Scientist: The target is a bacterial pirin family protein, and the site is mostly loops, with aromatic and charged residues.

Target sequence: MLKLRKSEERGYFDHGWLKARHSFSFAGYFDRHHMAFRNLRVINEDIVDGGSGFDTHPHRDMEILTYIVSGALQHKDSMGNGAVIHPGEVQYMSAGTGVLHSEFNPGKDPCHLLQIWIMPRSSGEPPAYDQRRFNVGPMTRIAAPDDDPARGEAIGIRADTSLYAGKVPTGTSQQIPLKHGYGWLQLVKGRIEVTGDSGTVSMSAGDGLAISEEKAVTLRVSGDEAAEALFFDLP

Starting minibinder: ERRRRRSEDDDDEFDRLLQEYKAVKRKFKAESGRPNNSSSHHHHHKSNSEFYSIMFIAAELLDQLFLLLQIEE

Here is the predicted structure of the unmutated complex.
Amino acid sequence: MLKLRKSEERGYFDHGWLKARHSFSFAGYFDRHHMAFRNLRVINEDIVDGGSGFDTHPHRDMEILTYIVSGALQHKDSMGNGAVIHPGEVQYMSAGTGVLHSEFNPGKDPCHLLQIWIMPRSSGEPPAYDQRRFNVGPMTRIAAPDDDPARGEAIGIRADTSLYAGKVPTGTSQQIPLKHGYGWLQLVKGRIEVTGDSGTVSMSAGDGLAISEEKAVTLRVSGDEAAEALFFDLP
Amino acid sequence: ERRRRRSEDDDDEFDRLLQEYKAVKRKFKAESGRPNNSSSHHHHHKSNSEFYSIMFIAAELLDQLFLLLQIEE
Repeated sequence: MLKLRKSEERGYFDHGWLKARHSFSFAGYFDRHHMAFRNLRVINEDIVDGGSGFDTHPHRDMEILTYIVSGALQHKDSMGNGAVIHPGEVQYMSAGTGVLHSEFNPGKDPCHLLQIWIMPRSSGEPPAYDQRRFNVGPMTRIAAPDDDPARGEAIGIRADTSLYAGKVPTGTSQQIPLKHGYGWLQLVKGRIEVTGDSGTVSMSAGDGLAISEEKAVTLRVSGDEAAEALFFDLP
Repeated sequence: ERRRRRSEDDDDEFDRLLQEYKAVKRKFKAESGRPNNSSSHHHHHKSNSEFYSIMFIAAELLDQLFLLLQIEE
């Protein structure tokens, strides 16, 4: 089954320096029919103005990933980590028993990012941090279960989830296998058609797709521009 | 972890959390309508720090509500 989550149906929040879209219920946006999908709890697509950001705030329990589409974001946390994250880099923070962090756009241009929360396999773990650079191709695995011996260069996370980033050329297709038959596809840029056994769904930038009981889907780029997407292989 | 059956205590806890969330959400909406003024020399930074705290408190309450919604009768 392929179920479209339309971009315009996302929660929308505008606080001047921050413009955010919420695929699931978050902060002031509550819809009991859109709380999570499998272990995927949050997909927030944010635009953060230059010289602005989130002051120090707490997290706990969640596996948190940050993907930069454009611009830059500076991170500092209570574990002593500090870094600037650029496009092609992925930041991971396992909040565990608790962590404090701040996020700040150190540049003058807007930062376009996606922040992702995944529910961990278990609670009570100490916090952890990782950051890695990727050469993002049509389907590059950027995160994988930390106990997967085949994860290679992907960031190891404390959930039975793989996350792929894709930059898919116009006029091409990408097959996406689903280990458990469940996935989520988040389209950041472009226009695509997604085909599974249950049919075909067209997607535009900002749209999400909940995938249930499919062995694989095929993403075809149908627009004039390359597509950029995140794909979650979910338990 | 096994999904357990929903009880009357779960319904009461859901209602309590929902009331708490609605109160926090009202405060968050009030703060989200205010423009960010970085040129101010007044100590209004507490209101901005409170905004972020309210935002993440609301997010945490939603996580708790989500867990209760997974419990079925």

Colleague: The structures and binding effects here are all computed, not measured. Let's use position numbers for the binder and names like F30 for target residues. Each variant builds on the best design so far, the reference.

Scientist: Take Y to R at position 21, F to A at 28, S to E at 32 and F to Y at 51. The tyrosine touches F30 and hydrogen-bonds to A27's backbone; the others all touch F13. What happens to binding?

Colleague: Predicted binding drops sharply, with no reliable pose. Losing two rings from the first helix may strip away hydrophobic contact.

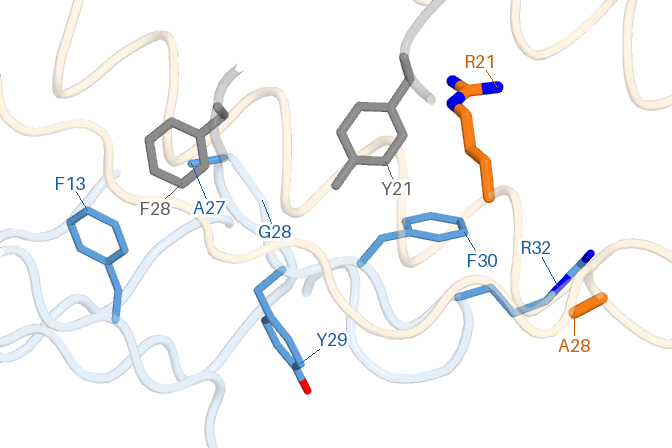
Y to R at 21 and F to A at 28, overlaid on the reference pose near F13 and F30, with old side chains gray, new ones orange and target residues blue. Here and below, any dashes link polar atoms that lie close in one sampled model; the discussion ignores those that don't recur across predictions.

Scientist: Is the interaction reinforced by Y to W at position 21, K to E at 29, F to L at 66 and Q to R at 70? Position 21 meets A27 and F30, 66 meets M35, A36 and M119, and the others lack steady partners.

Colleague: Yes, it's predicted to be, and this becomes the reference. Tryptophan keeps tyrosine's contacts and adds G28 and Y29, leucine keeps phenylalanine's, and arginine hydrogen-bonds to R38's backbone. Position 29 stays free. The broader ring and added bond may both contribute.

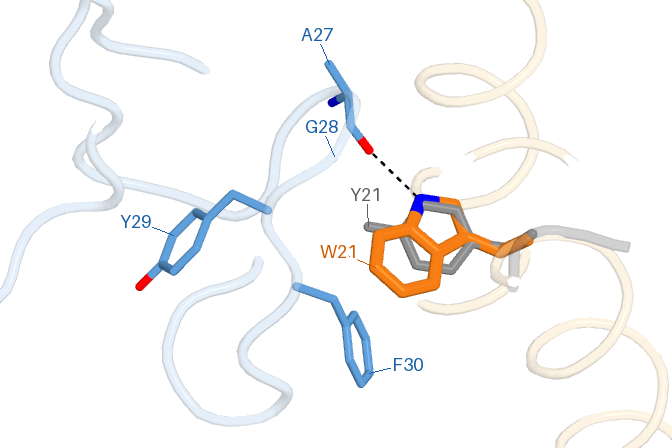
Y to W at 21, beside A27, G28, Y29 and F30.

Scientist: Tell me plainly whether R to L at position 6, near R32, and A to P at 58, against A27, help or harm.

Colleague: They harm predicted binding badly, leaving no convincing complex. Proline probably disrupts the second helix, outweighing any relief of charge repulsion.

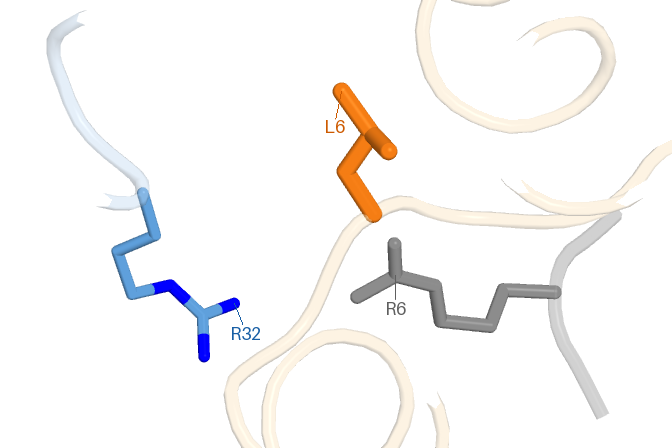
R to L at 6, overlaid on the reference pose near R32.

Scientist: Predict complex formation with L to K at position 62, D to E at 63, L to T at 66 and L to N at 69. Position 62 nestles among S25, F26, A27, F30 and M35, 63 pairs with R41, and the others also touch M35.

Colleague: It's predicted to be strongly disfavoured, with no settled placement. Polar side chains likely suit this greasy patch poorly.

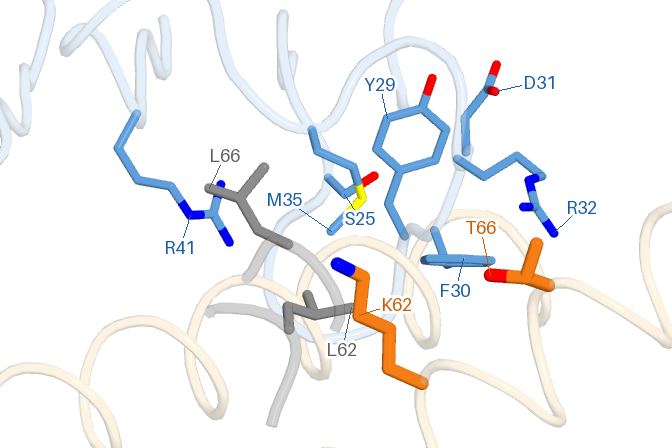
L to K at 62 and L to T at 66, overlaid on the reference pose near F30 and M35.

Scientist: Statement: F to A at position 28, N to T at 48, L to D at 66 and R to K at 70 impair recognition. Their current partners include F13, D55, M35 and R38, respectively. True?

Colleague: True, modelled recognition suffers severely, and docking is uncertain. Losing a ring and putting charge beside methionine are plausible causes.

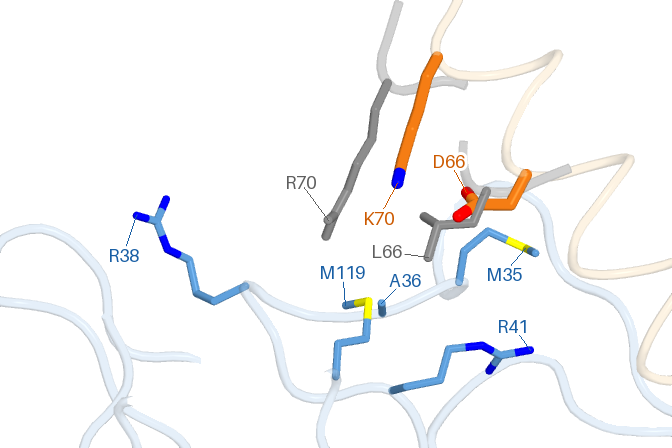
L to D at 66 and R to K at 70, near M35, A36 and R38.

Scientist: Better or worse with K to Y at position 25, Y to V at 52, L to Y at 62 and R to E at 70? In order, they touch G28, the stretch around F54, the F26 patch and R38.

Colleague: Much worse in the prediction, with no dependable pose. Tyrosine may crowd the patch, and glutamate cannot donate arginine's hydrogen bond.

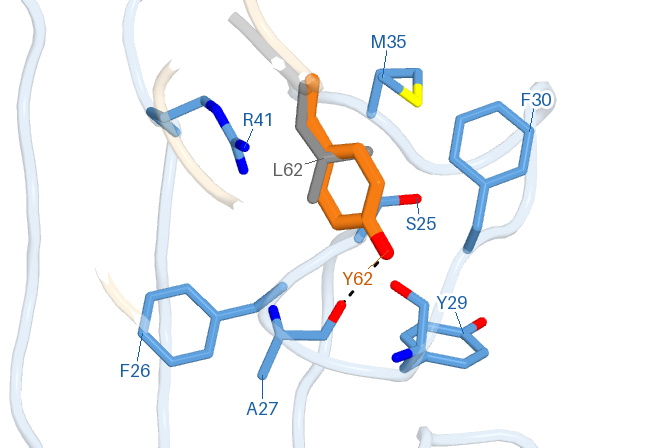
L to Y at 62, near F26, F30 and M35.

Scientist: Suppose we have L to V at position 18, W to V at 21, N to K at 48 and F to W at 56. The first two touch F30, 48 touches D55, and 56 meets P58 and H59. What happens?

Colleague: Computed binding falls steeply, and no clear arrangement emerges. The smaller valines may leave F30 uncovered.

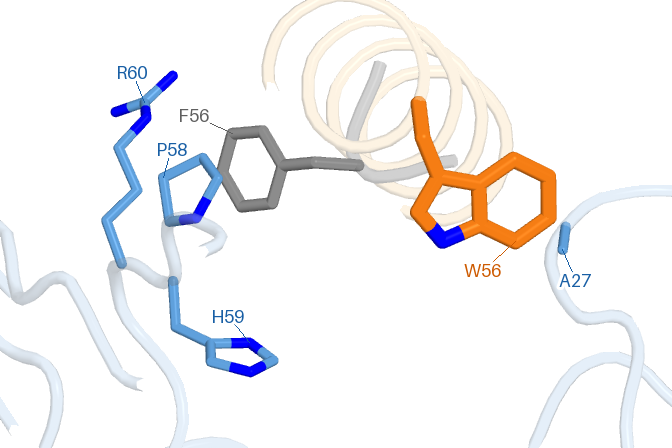
F to W at 56, overlaid on the reference pose near P58 and H59.

Scientist: Do E to D at position 60 and L to Y at 69 reinforce the interaction? The glutamate pairs with R60; the leucine touches R32 and M35.

Colleague: No, they're expected to undermine it greatly. The salt bridge survives, but tyrosine touches only R32, while position 62 loses M35 and 59 loses W117. That suggests the second helix sits less snugly.

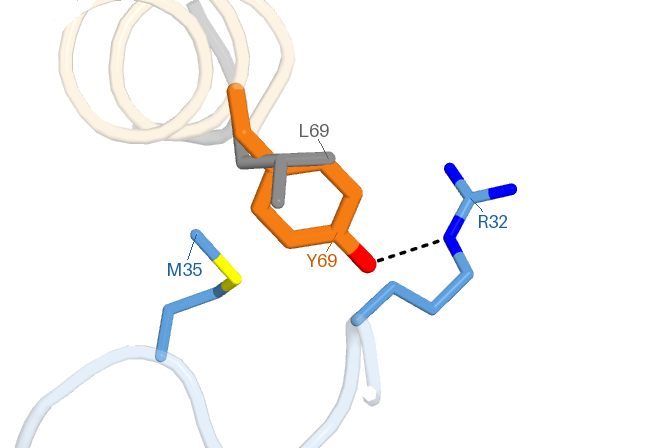
L to Y at 69, beside R32 and M35.

Scientist: Help or harm: R to S at position 6, L to P at 18, S to Y at 32 and L to S at 69? Position 6 lies near R32, 18 touches F30, 32 meets F13 and H15, and 69 meets R32 and M35.

Colleague: Substantial predicted harm, with the pose unresolved. Proline may break the first helix, and serine at 69 offers little hydrophobic surface.

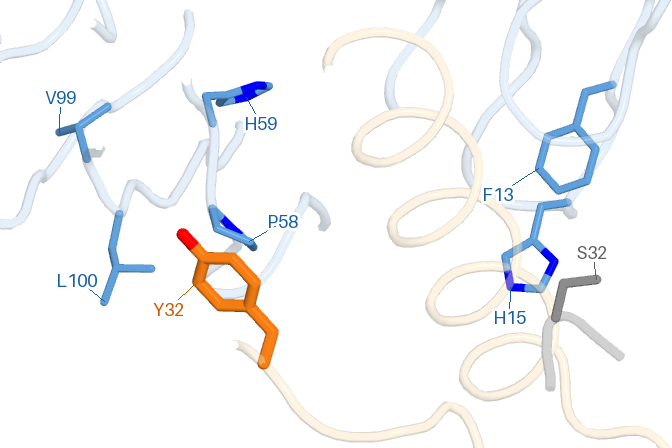
S to Y at 32, overlaid on the reference pose near F13 and H15.

Scientist: How does complex formation fare with F to K at position 28 and L to I at 62? The phenylalanine covers F13, A27 and G28; the leucine fills the F26 patch.

Colleague: It's predicted to be heavily disfavoured, without a credible fit. The lost ring or isoleucine's different branching could be responsible; this variant can't separate them.

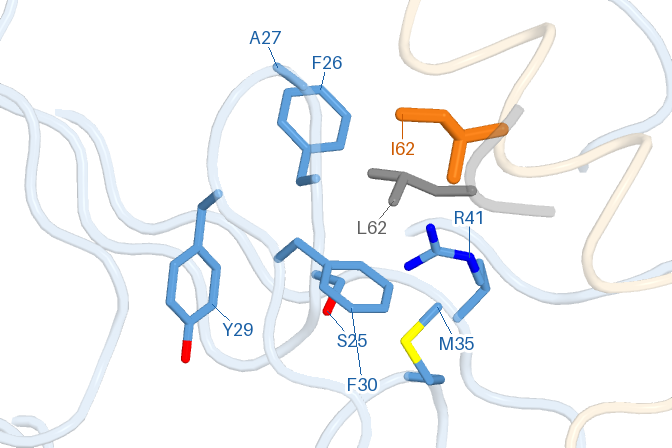
L to I at 62, near F26, A27 and F30.

Scientist: Statement: A to I at position 59 and L to I at 65 impair recognition. The alanine touches W117; the leucine only grazes F30 and M35. True?

Colleague: Not true; predicted recognition improves, and both swaps enter the reference. Position 59 now reaches F26 and A27 as well as W117, and 65 rests against F30 and M35, although 69 loses M35. Fuller hydrophobic packing probably explains the gain.

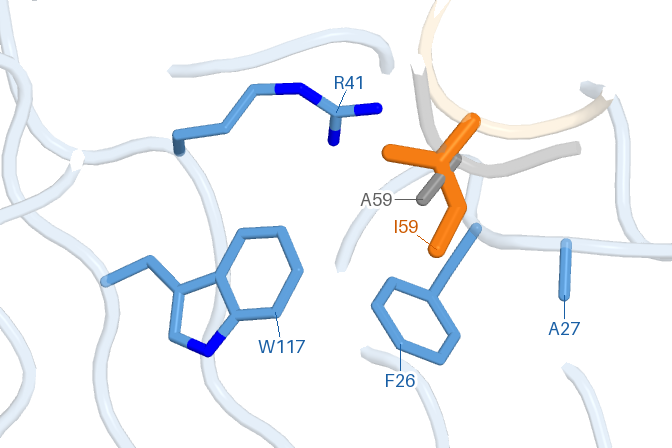
A to I at 59, near F26, A27 and W117.

Scientist: Is binding better or worse with N to S at position 36, a loop residue without steady contacts, and A to R at 58, against A27?

Colleague: Far worse, as modelled, with no trustworthy placement. A long, charged side chain may be hard to accommodate against A27.

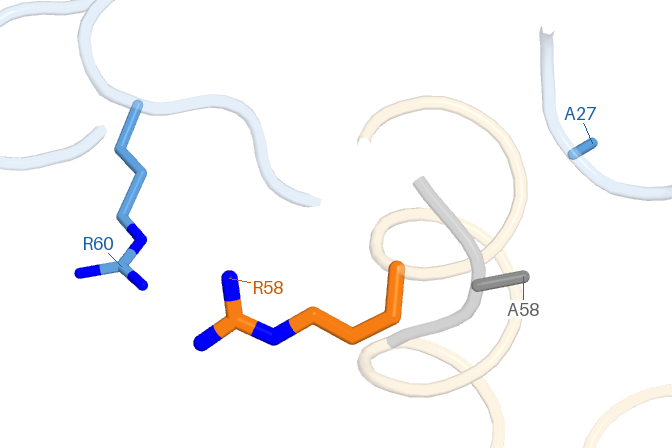
A to R at 58, overlaid on the reference pose near A27 and R60.

Scientist: What happens with L to N at position 62, in the F26 patch, and R to A at 70, which bonds to R38's backbone?

Colleague: Expected binding decreases greatly, and the pose is uncertain. Burying a polar amide is probably costly, and alanine's side chain cannot hydrogen-bond.

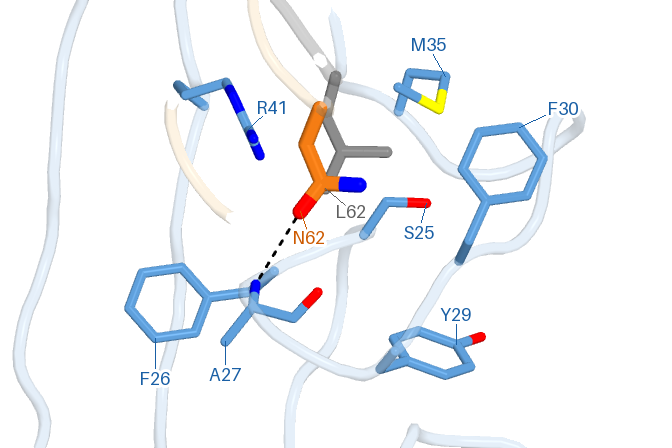
L to N at 62, near F26, F30 and M35.

Scientist: Is the interaction reinforced by S to D at position 32, F to W at 51, Y to L at 52 and A to M at 58? Currently 32 brushes H15, 51 has no steady partner, 52 meets D55 and H57, and 58 touches A27.

Colleague: Yes, the prediction improves, making this the reference. Tryptophan lies against F13, H15 and W17. Leucine loses a hydrogen bond to D55's backbone but gains F54, methionine adds G28, and aspartate still only brushes H15. Positions 25, 47 and 48 form new hydrogen bonds, though 48 also loses one. Better coverage of the aromatic residues is a likely reason, but no single swap can take the credit.

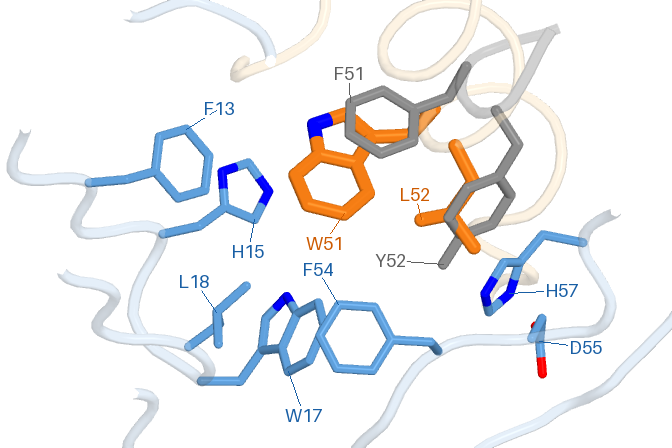
Y to L at 52 and F to W at 51, near F13, H15, W17 and F54.

Scientist: Plainly, do N to M at position 48 and E to D at 60 help or harm? The asparagine hydrogen-bonds to G53 and D55; the glutamate pairs with R60.

Colleague: Neither, really: predicted binding is similar, so the reference stays. Methionine rests on F54 and D55, perhaps offsetting the lost salt bridge and hydrogen bonds from positions 47 to 49. Since aspartate is tolerated here, tyrosine at 69 looks the likelier problem earlier, though the surrounding design differs.

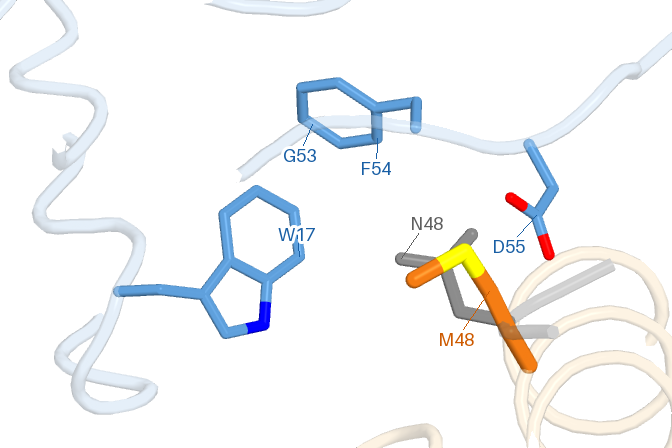
N to M at 48, near G53, F54 and D55.

Scientist: Predict complex formation with L to I at position 18, L to K at 52, F to Q at 56 and M to F at 58. Their partners include F30, F54, W117 and A27, respectively.

Colleague: It's predicted to be much less favourable, with no well-defined complex. Lysine and glutamine probably weaken hydrophobic packing, and a rigid ring may not fit where flexible methionine does.

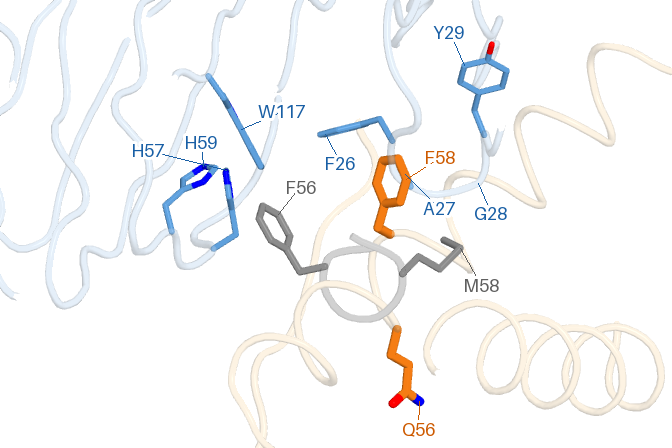
F to Q at 56 and M to F at 58, overlaid on the reference pose near A27, H57, H59 and W117.

Scientist: Which design is best overall?

Colleague: The current reference, predicted to bind far better than the start. It carries W at 21 and 51, E at 29, D at 32, L at 52 and 66, M at 58, I at 59 and 65, and R at 70.

Final sequence: ERRRRRSEDDDDEFDRLLQEWKAVKRKFEAEDGRPNNSSSHHHHHKSNSEWLSIMFIMIELLDQILLLLRIEE

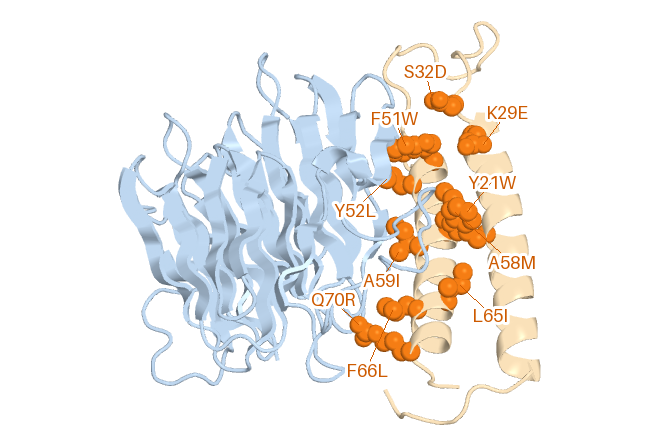
The final complex, with the target pale blue, the binder pale orange and side chains changed from the start as orange spheres.

Scientist: So what does this target want?

Colleague: The predictions favour two helices presenting hydrophobic side chains around F26, A27 and F30. That means aromatics at 21, 28, 51 and 56, leucine at 62, flexible methionine at 58, and aliphatic residues at 18, 52, 59, 65, 66 and 69. Around them, arginine at 70 bonds to R38's backbone, and acids at 63 and 60 meet R41 and R60, though that last bridge seems replaceable.

Because the swaps come in groups, these preferences are inferences. The predictions argue against proline in either helix, shrinking the rings at 21 and 28, arginine at 58, tyrosine at 69, and polar or charged residues in the hydrophobic face. Position 62 calls for particular care, since every variant replacing its leucine is predicted to bind far worse.